Side-chain changes in a nanobody against a Paenibacillus carrier domain-containing protein

The starting design is a 120-residue nanobody modelled against a carrier domain-containing protein from Paenibacillus, possibly a single domain of it. All three binding loops (CDRs) meet a largely helical surface. The structures and binding effects described here are computed, and none has been measured.

Target sequence: MTILERIRINLEENGIEISEDGSLVNVDSMSFISSIVCIEQEFEIEFPDGYLLIEEMSNIESLNYIVTQIISDQFCD

Starting design: QVQLVESGGGLVQPGGSLRLSCAASGFPIRLDIMSWVRQAPGEGFEWVSSIIPSGRTLDGDSAKGRFTTSRDDAKNTLYLQMSNLQPEDTGVYYCATLDYRGGEFTIDSWGQGTQVTVSS

Numbering is sequential along each chain, with no antibody scheme applied. CDR1 lies against target T2 to L4, E61, N64 and T68. CDR2 follows the target from Y65 to F75, and CDR3 reaches target M1, R6, I71, Q74 and F75. This design is the initial running best.

Round 1 makes P53→V and R56→K in CDR2. Binder P53 rests on target Y65 and T68, while R56 hydrogen-bonds to target S72 and forms a salt bridge with D73. Predicted affinity decreases relative to the running best, and both changes are dropped. The variant has no reliable modelled placement, so its contacts cannot be read and neither change can be singled out.

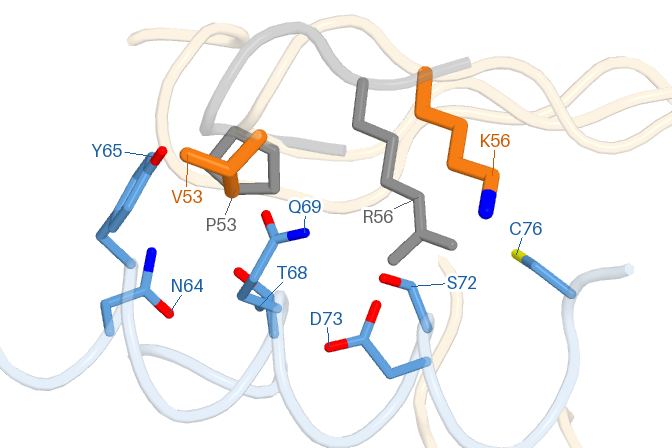
P53→V and R56→K near target Y65, T68, S72 and D73, with old side chains gray, new ones orange and target residues blue. These views use one predicted model apiece and draw its polar contacts as dashes; the text goes by what most predictions agree on, which may be fewer bonds.

Round 2 makes L58→N in CDR2, where the leucine leans on target F75. The change produces tighter predicted binding and enters the running best. N58 hydrogen-bonds to target S72, although binder Y100 loses its hydrogen bond to target Q74. A small amide able to pair with the serine probably suits this spot better than a hydrocarbon.

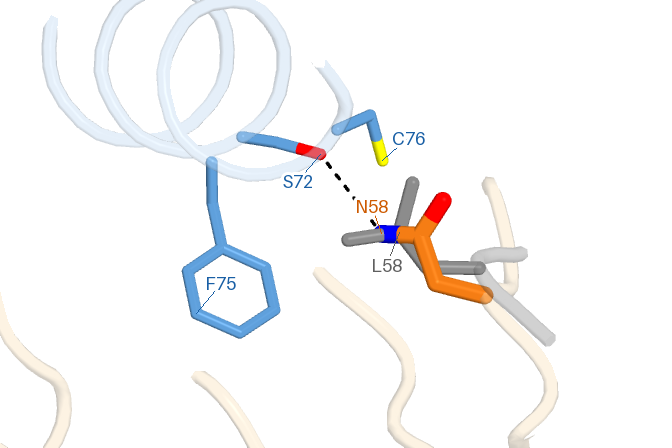
L58→N with target S72, F75 and C76.

Round 3 makes D108→Y in CDR3. The aspartate touches target M1 and hydrogen-bonds to its backbone. In silico, affinity declines relative to the running best, and D108 stays. The tyrosine still touches M1 but lacks the hydrogen bond, suggesting that the end of the target chain favors a compact acceptor over an aromatic ring.

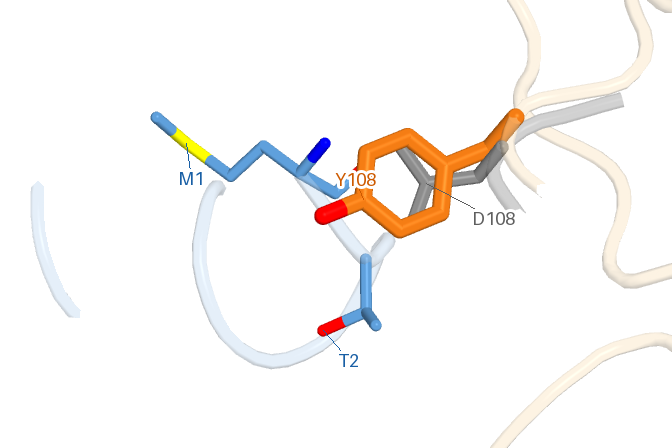
D108→Y with target M1 and T2.

Round 4 combines L31→Q in CDR1 with G102→I and G103→V in CDR3. Binder L31 contacts target L4 and E61 and makes a backbone hydrogen bond to N64, while both glycines graze target E44. The consequence is greatly weakened predicted binding, and the set is discarded. No dependable pose emerges. Lost leucine packing or a loop strained by branched side chains could be responsible, but the effects cannot be separated.

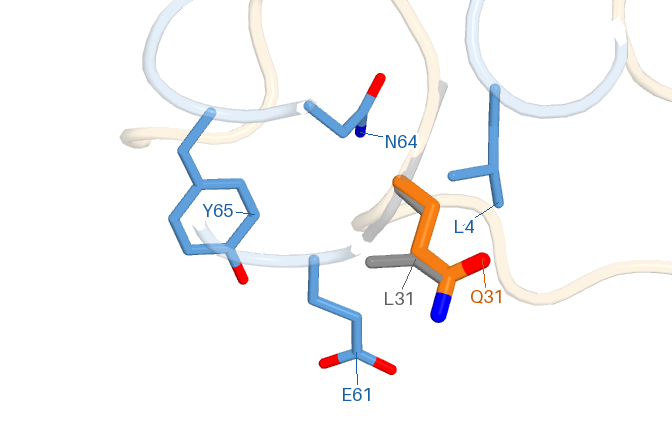
L31→Q near target L4, E61 and N64, with the variant laid onto the earlier design's pose.

Round 5 pairs D32→E in CDR1 with S54→V in CDR2. The aspartate lies against target T2, and the serine hydrogen-bonds to target Q69. The complex is predicted to form more readily, and both changes join the running best. E32 adds a hydrogen bond to T2, while V54 trades the Q69 bond for contact with target Y65. The longer reach of glutamate and the fit of valine against an aromatic ring may each contribute.

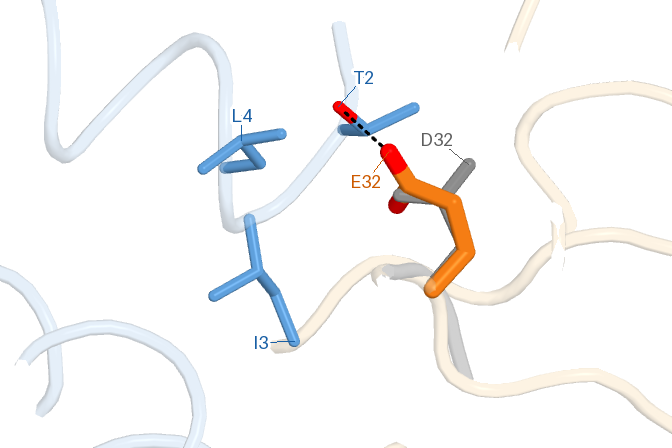
D32→E with target T2, I3 and L4.

Round 6 makes R101→P in CDR3. The arginine sits against target R6, placing like charges close together. Computed affinity increases over the running best, and the proline is carried forward. P101 only brushes target R6 and E42. Binder D99 gains contact with target M1 and T2, and G102 forms a backbone-to-backbone hydrogen bond with target E42, while Y100 loses its backbone bond to R6. Relief of charge repulsion is a likely reason, perhaps helped by a stiffer loop.

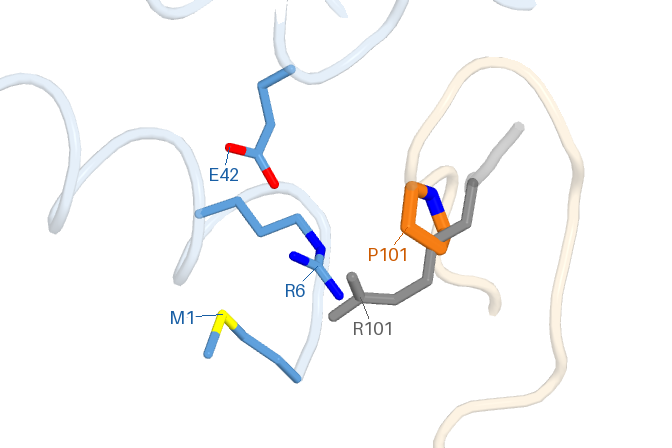
R101→P with target M1, R6 and E42.

Round 7 makes E104→D at a CDR3 position with no persistent target contact. Predicted binding is about equivalent to that of the running best, which keeps E104. The aspartate also stays clear of the target, so shortening the side chain while keeping its charge probably alters little.

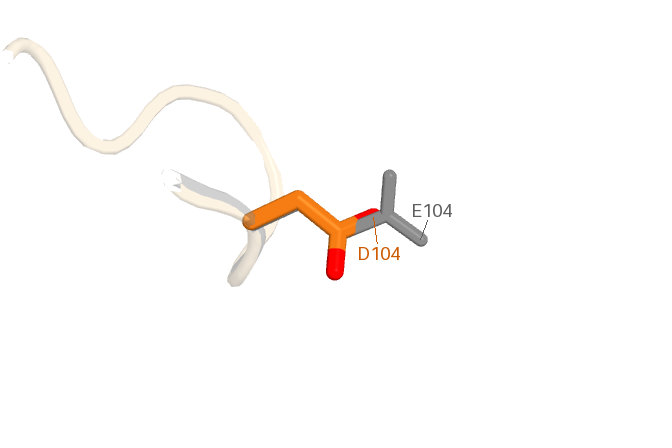
E104→D, with no target residue close enough to be drawn.

Round 8 combines P53→V in CDR2 with P101→F in CDR3. Binder P53 lies on target Y65 and T68, and P101 lightly touches target R6 and E42. In silico, affinity falls far below that of the running best, and both prolines stay. The variant cannot be placed with confidence. Both variants containing V53 have now behaved this way, which casts suspicion on it, although each carries a second change.

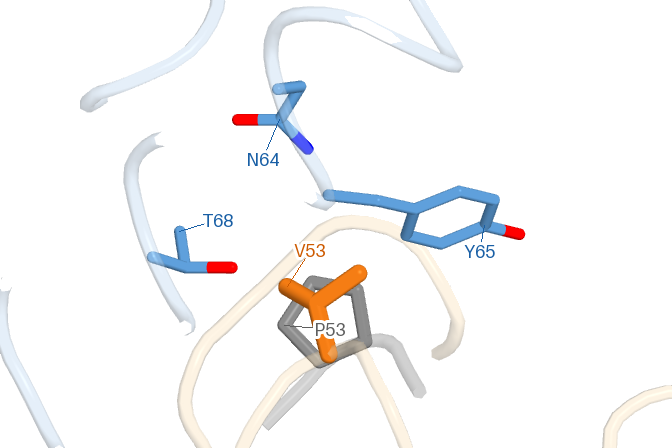
P53→V with target N64, Y65 and T68.

Round 9 makes I52→L and V54→I in CDR2 and F105→I in CDR3. Binder I52 contacts target S72, V54 contacts Y65, and F105 contacts I71 and F75. The consequence is much weaker predicted binding, and none of the changes is kept. L52 reaches target Q69 as well as S72, but I54 only skims Y65 and Q69, and I105 retains F75 without I71. Binder D108 also loses contact with target T2. All the replacements are hydrophobic, so shape seems to matter, though no single change can be blamed.

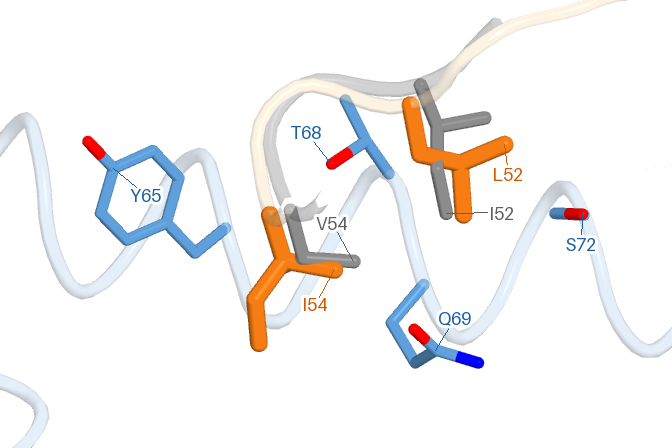
I52→L and V54→I with target Y65, Q69 and S72.

Round 10 makes P53→A alone, at the CDR2 proline that rests on target Y65 and T68. The complex is predicted to form far less readily, and the running best stands. Alanine makes only glancing contact with target N64 and T68. The proline ring probably both fills this site and fixes the loop's shape, which would also fit the results with valine.

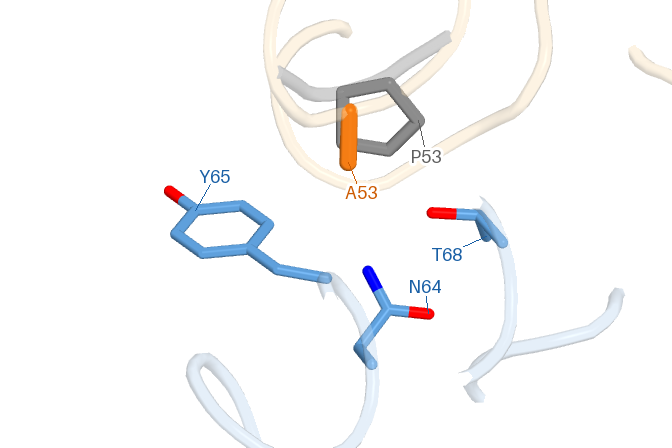
P53→A with target N64, Y65 and T68.

Round 11 makes Y100→I in CDR3, where the tyrosine nestles among target I3, F43 and I71. Predicted affinity decreases sharply against the running best, and Y100 is retained. Isoleucine touches the same residues, so its own contacts do not explain the drop. Elsewhere, binder L31 loses target L4, and D99 and D108 lose target T2. The larger ring may help seat the whole binder.

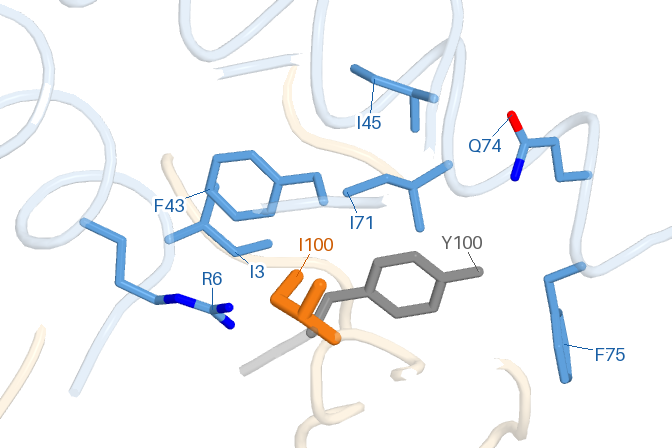
Y100→I with target I3, F43 and I71.

Round 12 makes L31→N in CDR1. The leucine contacts target L4 and E61, with a backbone hydrogen bond to N64. The change produces looser predicted binding and is not adopted. N31 keeps L4 and the backbone bond but loses E61, and binder D108 loses target T2. A polar amide probably covers this surface less well than leucine, consistent with the earlier variant containing Q31.

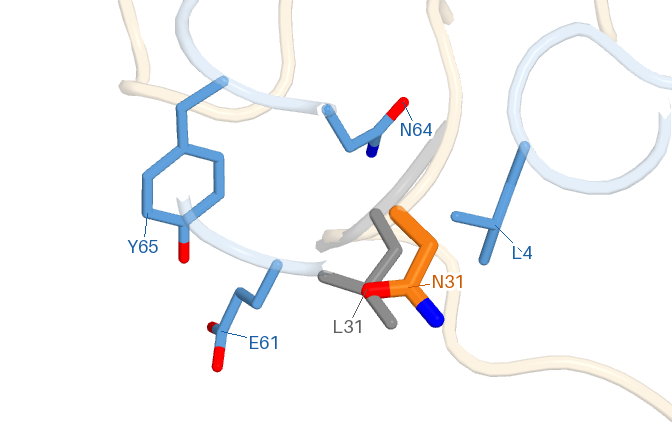
L31→N with target L4, E61 and N64.

Round 13 combines R30→S in CDR1 with P101→Y and G103→K in CDR3. Binder R30 forms a salt bridge with target E61, P101 grazes R6 and E42, and G103 grazes E42 to E44. In silico, affinity declines, leaving the running best unchanged. S30 merely brushes target Y65, Y101 lies against R6, and K103 against E44. Binder Y100 regains its backbone bond to R6 but loses target I3, and D99 loses M1 and T2. The missing salt bridge and the replaced proline are both plausible causes.

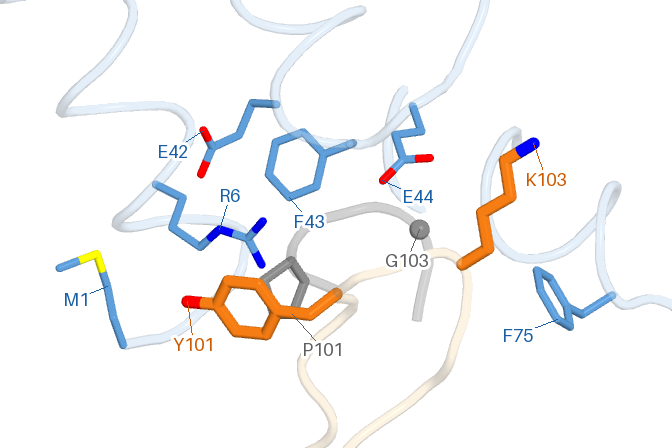
P101→Y and G103→K with target R6, E42 and E44.

Round 14 makes I52→K in CDR2, where the isoleucine sits against target S72. The consequence is severely weakened predicted binding, and I52 stays. Modelling yields no trustworthy pose. A long, charged side chain may be hard to accommodate so close to the target helix.

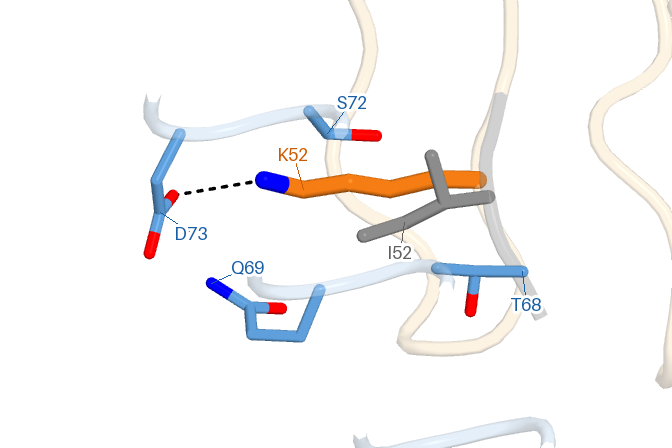
I52→K with target T68, Q69, S72 and D73.

Round 15 makes R56→N in CDR2 and G102→A and G103→S in CDR3. Binder R56 bonds to target S72 and D73, G102 makes its backbone bond with E42, and G103 skims E42 to E44. The complex is predicted to form more readily, and this variant becomes the running best. N56 only brushes target Q69, A102 brushes F75, and S103 has no lasting contact. Binder F27 gains target T2, and E32 gains contact with I3 and a hydrogen bond to its backbone, while L31 loses L4 and D99 loses M1 and T2. The changed residues' own contacts do not explain the gain, which may reflect a resettling of the binder.

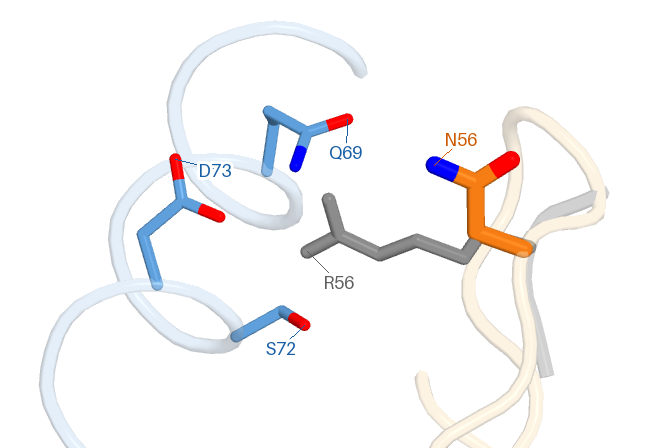
R56→N with target Q69, S72 and D73.

Round 16 makes the reversal A102→G, at the CDR3 alanine that lightly touches target F75. Predicted affinity decreases greatly relative to the running best, and the alanine is kept. G102 has no stable target contact. Binder Y100 loses target I3 and its backbone bond to R6, and P101 loses target F43. Alongside N56 and S103, alanine therefore appears to matter, probably by restraining the loop so that its neighbors stay in place.

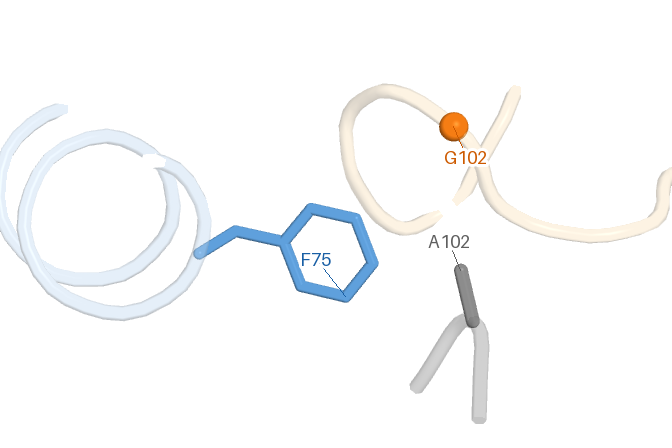
A102→G near target F75, with the old binder laid onto the new pose.

The overall best is the round 15 design, which carries D32→E, S54→V, R56→N, L58→N, R101→P, G102→A and G103→S. It is predicted to bind far better than the starting design, and its interface is modelled with confidence.

Final design: QVQLVESGGGLVQPGGSLRLSCAASGFPIRLEIMSWVRQAPGEGFEWVSSIIPVGNTNDGDSAKGRFTTSRDDAKNTLYLQMSNLQPEDTGVYYCATLDYPASEFTIDSWGQGTQVTVSS

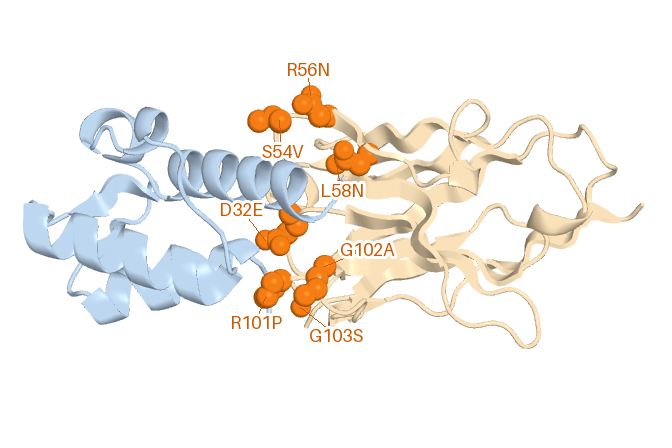
The whole final complex, with the target pale blue, the binder pale orange and side chains that differ from the start as orange spheres.

For this target, the predictions favor a hydrophobic center with polar contacts around it. In CDR3, they favor aromatic Y100 against target I3 and I71, proline at 101 against F43, E44 and F75, and alanine at 102. Acidic D99 pairs with target R6, and D108 with the backbone of M1, while position 104 tolerates either acid. In CDR2, they favor I52 against target Q69 and S72, P53 against Y65 and T68, and a small amide at 58 for S72. The D73 salt bridge appears dispensable. In CDR1, leucine is preferred at 31, and I33 contacts target I3, T68 and I71, though it is never varied. Binder R30 pairing with target E61, E32 bonding to the backbone of I3 and L4, and V54 against Y65 are supported only by combined changes. The predictions argue against arginine at 101 beside target R6, lysine at 52, an amide at 31, tyrosine at 108, isoleucine at 100, replacing P53, and restoring glycine at 102 in the final design.